Mutating a minibinder against the RNA helicase DRS1

The target is the helicase ATP-binding domain of the ATP-dependent RNA helicase DRS1 from Scheffersomyces stipitis.

Target sequence: IPIALLGRDIVAGAVTGSGKTAAYMIPIIERLLYKPSKVASTRVIVLTPTRELAIQVGDVGKKIGQFVNNLNFGLAVGGLNLRQQEQQLKSRPDVVIATPGRLIDHIRNSPSFSIDSLEVLVIDEADRMLDEGFQVELTEILSLIPKNKRQTLLFSATMNTKIQDLIQLSLQRPVRI

Starting minibinder sequence: SSSERLFTAISPAIKGAAYFDDKEIFEGILSYLEYLIKEVKNKEIRKRLERIYKLAYALYKSQ

Backbone model:
Amino acid sequence: IPIALLGRDIVAGAVTGSGKTAAYMIPIIERLLYKPSKVASTRVIVLTPTRELAIQVGDVGKKIGQFVNNLNFGLAVGGLNLRQQEQQLKSRPDVVIATPGRLIDHIRNSPSFSIDSLEVLVIDEADRMLDEGFQVELTEILSLIPKNKRQTLLFSATMNTKIQDLIQLSLQRPVRI
Amino acid sequence: SSSERLFTAISPAIKGAAYFDDKEIFEGILSYLEYLIKEVKNKEIRKRLERIYKLAYALYKSQ
């Protein structure tokens, strides 16, 4: 976790629940507060395999950020109205929690949404995302953000061959914890 | 500079966990602080982290 503050890419094994989310979100919030943006910009994306996990991650972020000034979260998940999410994302929240397919939909189809300012990408429950069939979407997202332009945090319960391939595609010289 | 990054979000996070009475978030904060205390080399930074840990732990136990 302190390594996340130093800007290194991270691969971590299973840690379940709101404690895991709090543990990675705190150093992300420290980064956002240390160098505040002059204008509203989305600097962090958290990818999750499901709408339900994205909501849970957002709830943790809102709770630990309750007393942090000018910290905004957005949600980009399937099963909810695309136009309503587009309006939320127009405000350029600091952190967007998303499922991969809906994130790609917004990148393609929401002109006021941009990932050009992205600094941190979190891939949460990466093994489950691959099990849900998001490999093509993940590859596309990673191609849009060069890995030397972002810090990547990857969390996975299992470290099979598919996860090792994703690590090579997405991370640079990661620290394994 | 990097030491300043350690302290801006921790206190608000503790306040948030206490405000919402969320034990899992508290446990995550405590785990984060334990890791920082173990890894930080600077004696003054570690002492400050230890004081913050004691406060967070007391709030956690009072939940």
């Amino acid at each position: 976790i302190p390594i996340a503050l130093l800007g290194r890419d991270i691969v971590a094994g299973a840690v379940t629940g709101s404690g895991k989310t709090a543990a990675y979100m705190i150093p992300i919030i420290e980064r956002l507060l240390y160098k505040p943006s002059k204008v509203a910009s989305t600097r962090v994306i958290v990818l999750t395999p499901t709408r339900e996990l994205a909501i849970q991650v957002g709830d943790v972020g809102k709770k630990i950020g309750q007393f942090v000034n000018n910290l905004n979260f957005g949600l980009a998940v399937g099963g909810l109205n695309l136009r309503q999410q587009e309006q939320q994302l127009k405000s350029r929240p600091d952190v967007v929690i998303a499922t991969p397919g809906r994130l790609i939909d917004h990148i393609r189809n929401s002109p006021s949404f941009s990932i050009d300012s992205l600094e941190v990408l979190v891939i949460d429950e990466a093994d489950r995302m691959l099990d849900e069939g998001f490999q093509v979407e993940l590859t596309e997202i990673l191609s849009l953000i060069p890995k030397n332009k972002r810090q990547t945090l990857l969390f996975s319960a299992t470290m099979n061959t598919k996860i090792q391939d994703l690590i090579q595609l997405s991370l640079q010289r990661p620290v394994r914890i | 500079s990097s030491s300043e990054r350690l302290f801006t979000a921790i206190s608000p996070a503790i306040k948030g966990a206490a405000y919402f009475d969320d034990k899992e978030i508290f446990e995550g904060i405590l785990s984060y602080l334990e890791y920082l205390i173990k890894e930080v080399k600077n004696k003054e930074i570690r002492k400050r982290l230890e004081r913050i840990y004691k406060l967070a732990y007391a709030l956690y136990k009072s939940q």

All structures and binding changes described here are computed predictions, not measurements.

Round 1. When Tyr35 to Phe is introduced into the starting binder, predicted binding improves. Tyr35, in the binder's second helix, rests against target Pro2, whereas Phe35 has no persistent partner, so the contacts do not explain the gain. Shedding a hydroxyl may simply suit this nonpolar edge of the site. The variant becomes the parent, the best design so far, on which further mutations are made and against which they are judged.

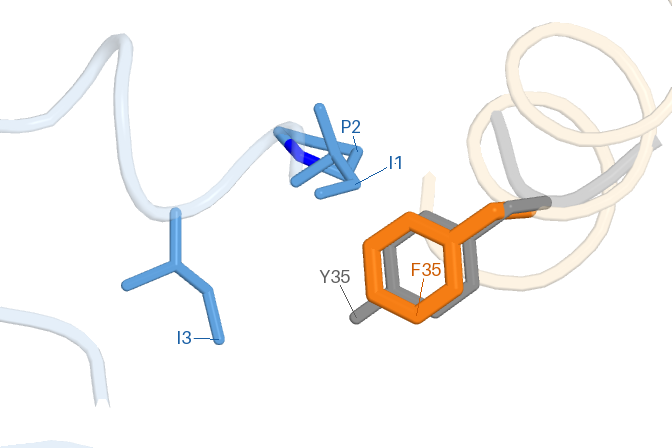
Tyr35 to Phe near target Ile1, Pro2 and Ile3, with the old side chain in gray, the new one in orange and target residues in blue. Here and below, any dashes link polar atoms that lie close in one sampled model; the text goes by what most predictions agree on, which may be fewer bonds.

Round 2. One would expect the Tyr19 to Gln variant to bind much more weakly than the parent. Tyr19, in the binder's first helix, lies against target Phe67, and with glutamine there the model cannot place the binder reliably. The mutation trades a rigid ring for a flexible polar amide, and this parent may depend on the particular fit of tyrosine. Tyr19 is kept.

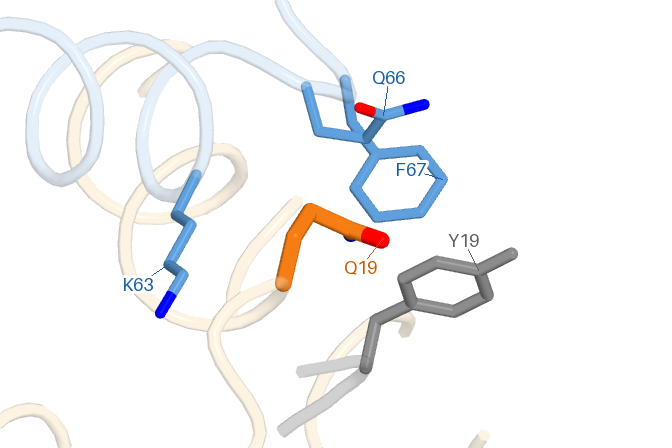
Tyr19 to Gln, superposed on the parent's pose, with target Lys63, Gln66 and Phe67.

Round 3. Carrying Glu39 to Gln, the binder is predicted to be severely impaired. Glu39, in the second helix, has no lasting contact with the target, yet removing its charge leaves the binding mode uncertain. The contacts offer no explanation, and the mutation is dropped.

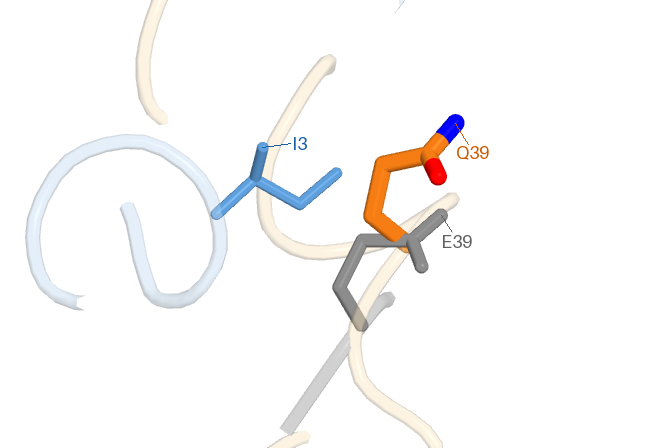
Glu39 to Gln beside target Ile3.

Round 4. With Phe7 to Leu, modelled binding suffers. This first-helix position makes a backbone hydrogen bond to target Glu30 both before and after the mutation. Since that bond survives, the cost may lie in how the smaller side chain supports the binder's own structure. Phe7 stays.

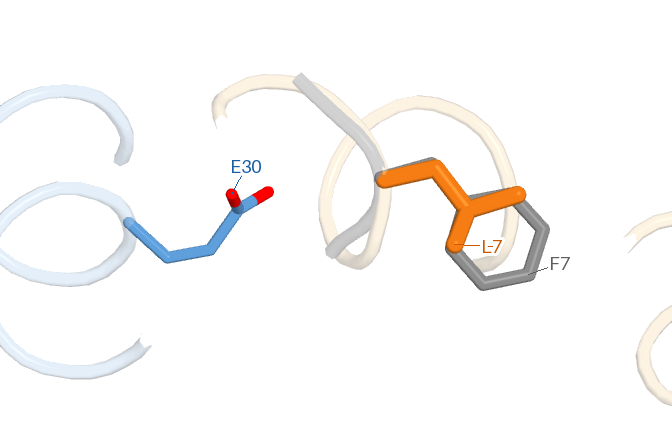
Phe7 to Leu beside target Glu30.

Round 5. Once Lys15 to Ile, Asp22 to Asn and Phe35 to Tyr are made together, the binder is expected to hold the target far more loosely. It docks in a different way, with position 15 leaving target Phe67 for target Tyr24 and Phe155. Asp22, in the loop after the first helix, forms a salt bridge with target Lys63, but neutral Asn22 finds no regular partner. Neither residue at position 35 has one. Losing the charge pair is a plausible cause, although the three effects cannot be separated. None is kept.

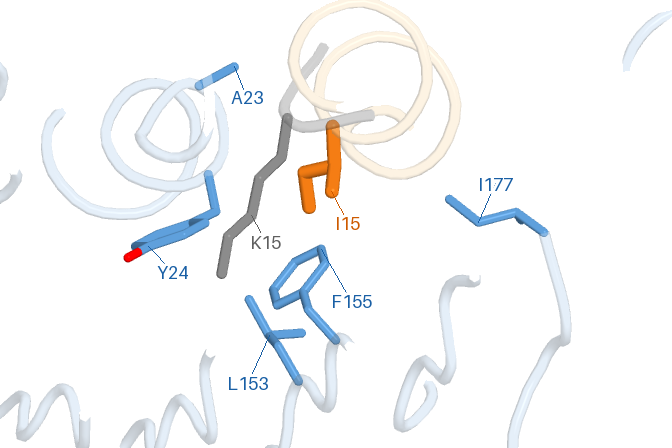
Lys15 to Ile, with the old binder superposed on the new pose, near target Tyr24, Leu153 and Phe155.

Round 6. The Leu6 to Ile variant is predicted to engage the target much less strongly than the parent does. Leu6, in the first helix, only grazes target Glu30, yet the variant has no dependable docked structure. So light a contact hardly accounts for this. Isoleucine branches close to the backbone and may fit the helix less comfortably. Leu6 is retained.

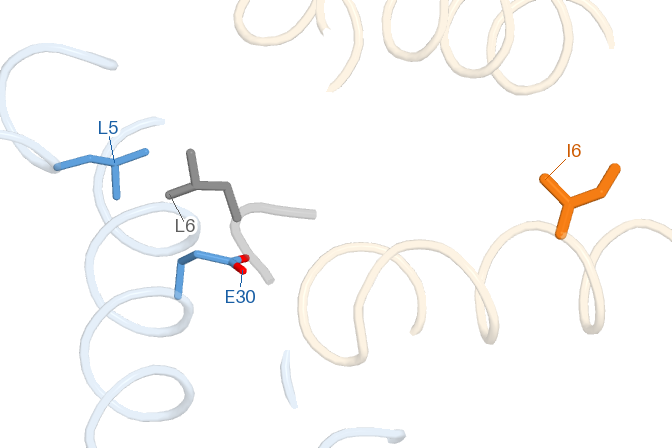
Leu6 to Ile, superposed on the parent's pose, with target Leu5 and Glu30.

Round 7. When Ile29 to Phe is introduced, computed binding is greatly weakened. Binder Ile29, in the second helix, meets target Ile26 in a pairing of aliphatic side chains. With phenylalanine the model settles on no clear arrangement, perhaps because the ring is too bulky for the space between the helices. The parent stands.

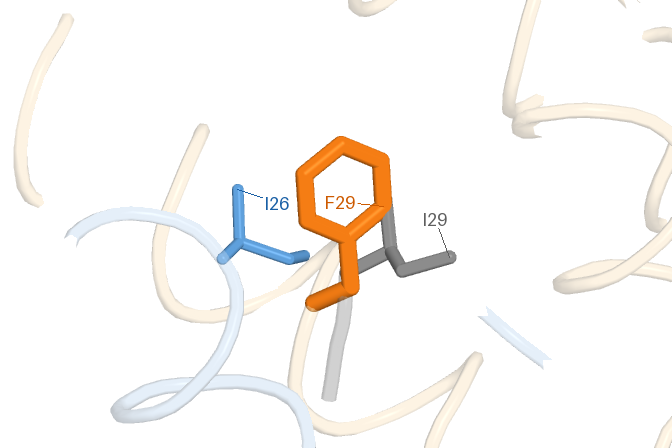
Ile29 to Phe, superposed on the parent's pose, with target Ile26.

Round 8. One would expect the Ala9 to Val variant to bind more weakly than the parent. Ala9, in the first helix, sits against target Ile29 and Glu30 and hydrogen-bonds to Glu30 through its backbone. Val9 keeps the packing and also reaches target Ile26, but loses the hydrogen bond. Binder Tyr32 gains a hydrogen bond to Glu30, while binder Thr8 loses its backbone bond to that residue and binder Ala13 parts from target Ile64. The larger side chain probably disturbs the close seating of the helix, and Ala9 remains.

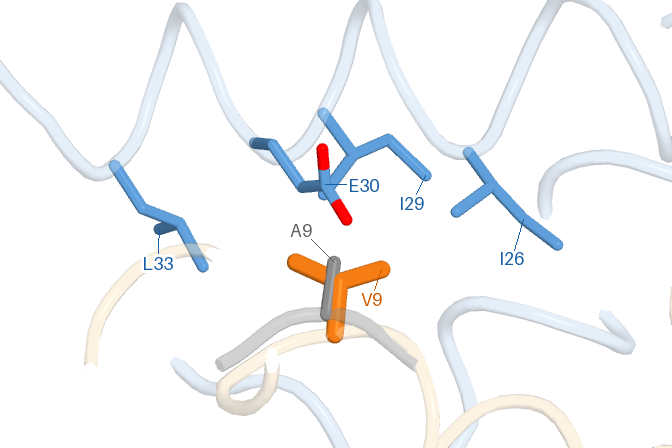
Ala9 to Val among target Ile26, Ile29, Glu30 and Leu33.

Round 9. Carrying Leu6 to Ala, Ala9 to Gly and Phe35 to Tyr, the binder is greatly impaired in predicted binding. No trustworthy complex emerges. The first two mutations trim side chains that face target Glu30 and, in the case of Ala9, target Ile29. Glycine also tends to loosen a helix, and the third mutation undoes the gain of round 1. Any of these could contribute, and all are discarded.

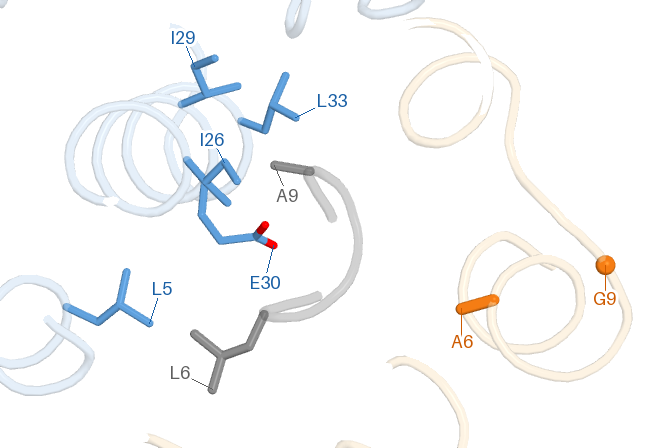
Ala9 to Gly and Leu6 to Ala, superposed on the parent's pose, with target Leu5, Ile29 and Glu30.

Round 10. With Leu6 to Lys, Thr8 to Pro and Ile10 to Tyr, modelled binding suffers badly. The binder's position on the target becomes indeterminate. In the parent, Thr8 hydrogen-bonds to target Glu30 and leans on target Leu33, while Leu6 brushes Glu30 and Ile10 brushes both Glu30 and target Ile26. Proline lacks a backbone NH and a hydroxyl and strains helices, which makes it a suspect, but it is not tested alone. The set is rejected.

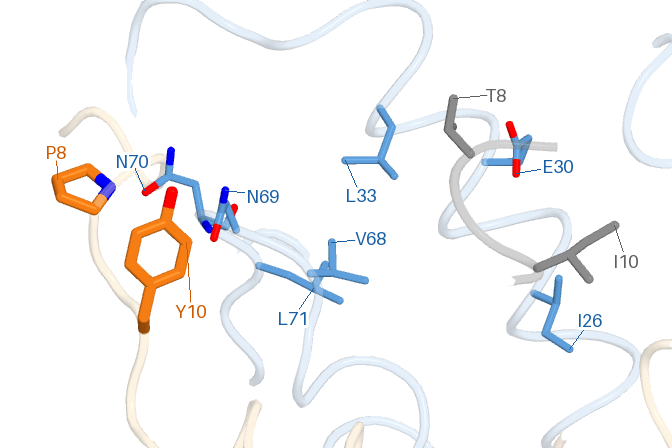
Thr8 to Pro and Ile10 to Tyr, superposed on the parent's pose, with target Ile26, Glu30 and Leu33.

Round 11. Once Tyr19 to Phe is made, the binder is expected to bind far more loosely. Phenylalanine retains the ring that lies against target Phe67, yet the model finds no convincing placement. A ring alone is evidently not enough in this parent, and the contacts do not show why the hydroxyl should matter. The parent is unchanged.

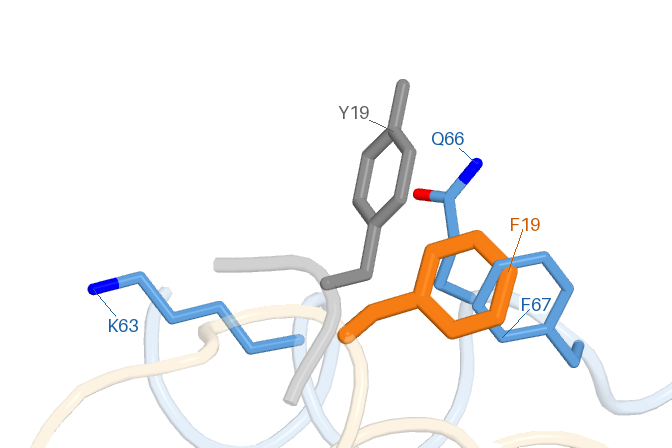
Tyr19 to Phe, superposed on the parent's pose, with target Lys63, Gln66 and Phe67.

Round 12. The Thr8 to Leu variant is predicted to engage the target much less strongly than the parent does. Its docking is unresolved. Leucine might seem suited to target Leu33, but it is bulkier than threonine and offers no side-chain hydrogen bond to target Glu30. A small polar residue appears to fit this spot better, in keeping with round 10. Thr8 stays.

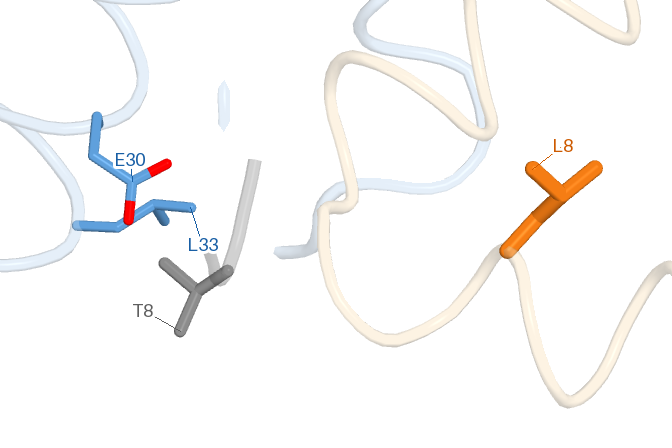
Thr8 to Leu, superposed on the parent's pose, with target Glu30 and Leu33.

Round 13. When Ile25 to His is introduced, predicted binding falls sharply. Binder Ile25, in the second helix, nestles against target Val60, Lys63 and Ile64, and the histidine variant cannot be placed with assurance. A flat, polar ring is probably a poor substitute for an aliphatic side chain in this largely hydrophobic patch. Ile25 is kept.

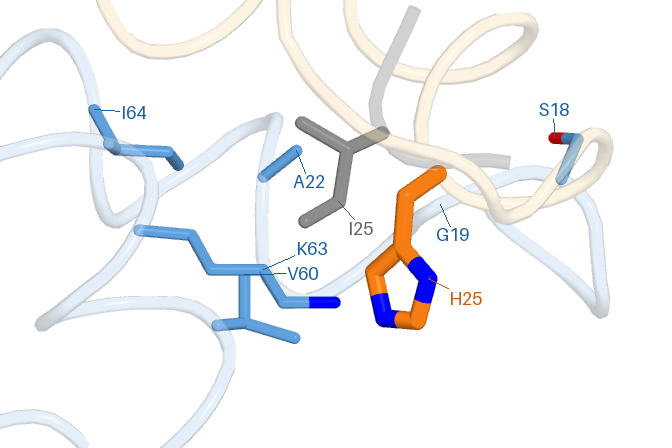
Ile25 to His near target Ala22, Val60, Lys63 and Ile64.

Round 14. One would expect the Arg5 to Tyr variant to bind about as tightly as the parent. Arg5, early in the first helix, lies along target Tyr34. Tyr5 preserves that contact and adds one with target Leu5. Either a long chain or a ring seems able to serve here, so the positive charge appears dispensable. With no clear gain, Arg5 remains.

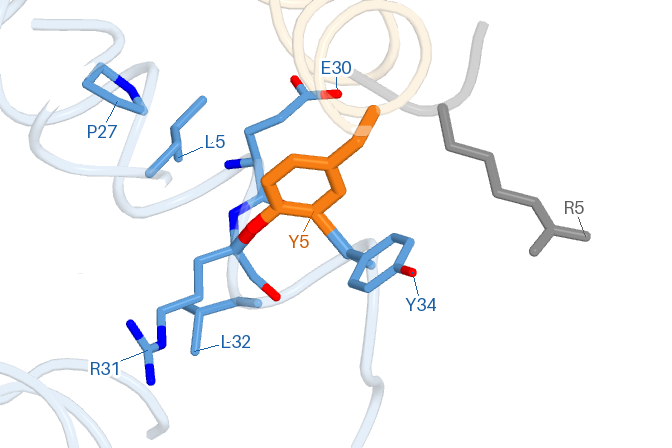
Arg5 to Tyr near target Leu5, Glu30 and Tyr34.

Round 15. Carrying Pro12 to Phe, Lys15 to Arg and Gly16 to Ala, the binder is improved in predicted binding. All three positions lie in the first helix. Phe12 keeps the proline's contacts with target Phe67 and Val68 and extends to target Leu33. Arg15, like the lysine, rests on Phe67. Ala16 fits against target Lys63 and Ile64, where glycine only skimmed Lys63 and Phe67.

Elsewhere, binder Leu6 settles against target Glu30 and binder Phe35 against target Ile177. The backbone hydrogen bonds from binder Thr8 and Ala9 to Glu30 disappear, and binder Tyr19 loses touch with Phe67. Fuller nonpolar packing, and a steadier helix without the proline and glycine, may outweigh these losses, though no single mutation can be credited. The triple variant becomes the parent.

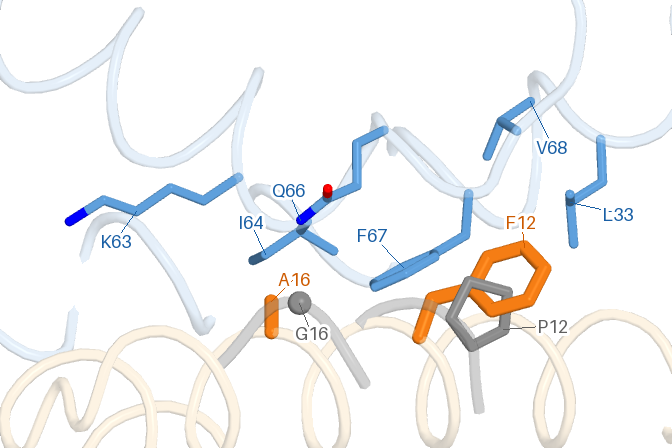
Pro12 to Phe and Gly16 to Ala among target Leu33, Lys63, Ile64, Phe67 and Val68.

Round 16. With Phe12 to Leu, Tyr32 to Leu and Phe35 to Tyr, modelled binding suffers severely. The binder shifts on the target. Leu12 makes only glancing contact with target Leu33, Ile64 and Val68, and none with Phe67. Tyr32, in the second helix, spans target Ala23, Ile26 and Pro27, but Leu32 reaches only Ile26. Phe35 lies against target Ile1, Pro2 and Ile177, whereas Tyr35 just skims Ile177. Binder Leu6, Thr8 and Ala13 also lose packing contacts. The interface thins at several places at once, so the cause may be shared, and none of the mutations is kept.

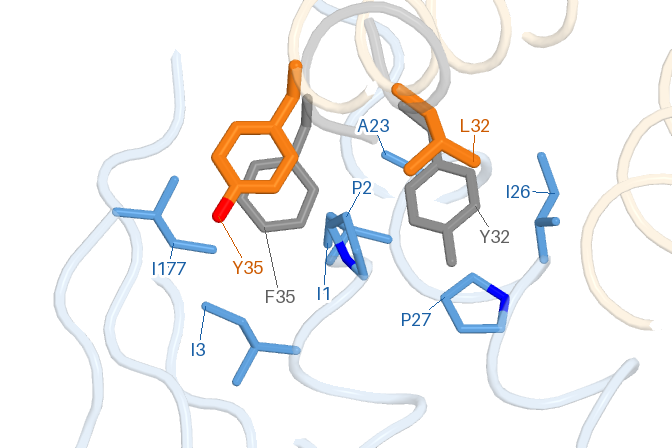
Tyr32 to Leu and Phe35 to Tyr with target Ile1, Pro2, Ala23, Ile26, Pro27 and Ile177.

Round 17. Once Tyr32 to Gln is made, the binder is expected to hold the target far more loosely. Gln32 keeps no stable contact, and the binder takes up a different pose. This round isolates position 32 and suggests that the nonpolar surface of target Ala23, Ile26 and Pro27 needs a broad ring, which neither glutamine nor leucine supplies. Tyr32 is retained.

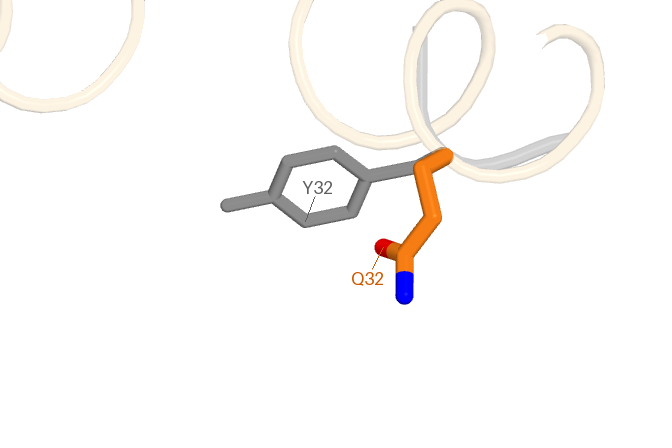
Tyr32 to Gln, with the old binder superposed on the new pose and no target residue close enough to be drawn.

Round 18. The Tyr19 to Gln variant is predicted to engage the target much more strongly than the parent does. In this parent Tyr19 has no lasting partner, while Gln19 forms a hydrogen bond with target Gln66, a natural pairing of two amides. Binder Glu24 and Leu36 give up packing against target Ser18 and Pro2, respectively. The same mutation was strongly unfavorable in round 2, when Tyr19 still lay against target Phe67. The mutations of round 15 appear to have relieved the tyrosine of that role, freeing the position for a polar contact. Gln19 is carried forward.

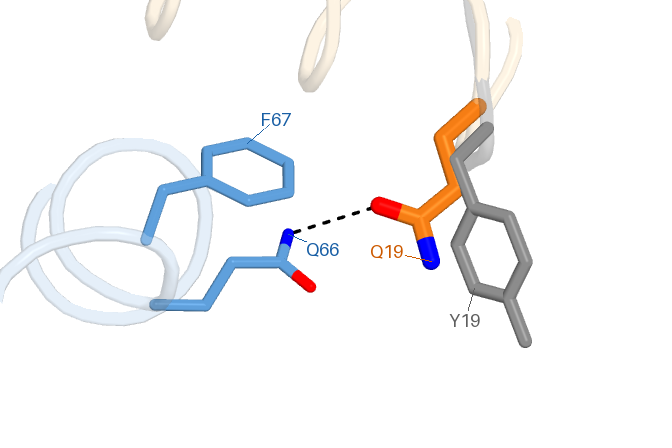
Tyr19 to Gln beside target Gln66 and Phe67.

The best design overall is that of round 18, which has a confidently modelled interface and is predicted to bind far better than the starting binder. It carries Pro12 to Phe, Lys15 to Arg, Gly16 to Ala, Tyr19 to Gln and Tyr35 to Phe.

Final sequence: SSSERLFTAISFAIRAAAQFDDKEIFEGILSYLEFLIKEVKNKEIRKRLERIYKLAYALYKSQ

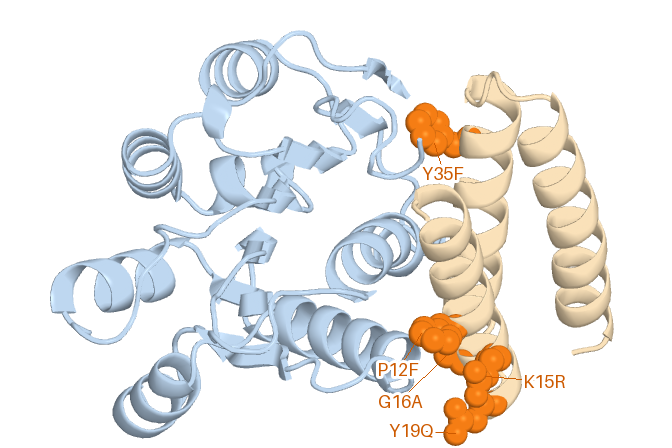
The whole final complex, with the target in pale blue, the binder in pale orange and the side chains that differ from the start as orange spheres.

Against this target, the predictions favor a largely nonpolar face in which side-chain size is closely matched to the surface. On the binder's first helix, alanines at 9, 13 and 16 sit close to target Ile26, Ile29, Glu30, Lys63 and Ile64. Thr8 meets target Leu33, Phe12 covers target Leu33, Phe67 and Val68, and Arg15 lies on Phe67, although positions 12, 15 and 16 are supported as a group. On the second helix, the predictions favor aliphatic Ile25 against target Val60 and Ile64, a tyrosine ring at 32 over target Ala23, Ile26 and Pro27, and phenylalanine at 35 near target Leu5 and Ile177. Polar contacts complete the site: binder Asp22 pairs with target Lys63, and binder Gln19 with target Gln66, the latter favored only with the round 15 mutations in place.

The predictions disfavor added bulk at binder positions 8, 9 and 29, and histidine at 25 or glutamine at 32. They also caution against replacing binder Leu6, Phe7 or Glu39, where even conservative mutations are costly for reasons the contacts do not reveal.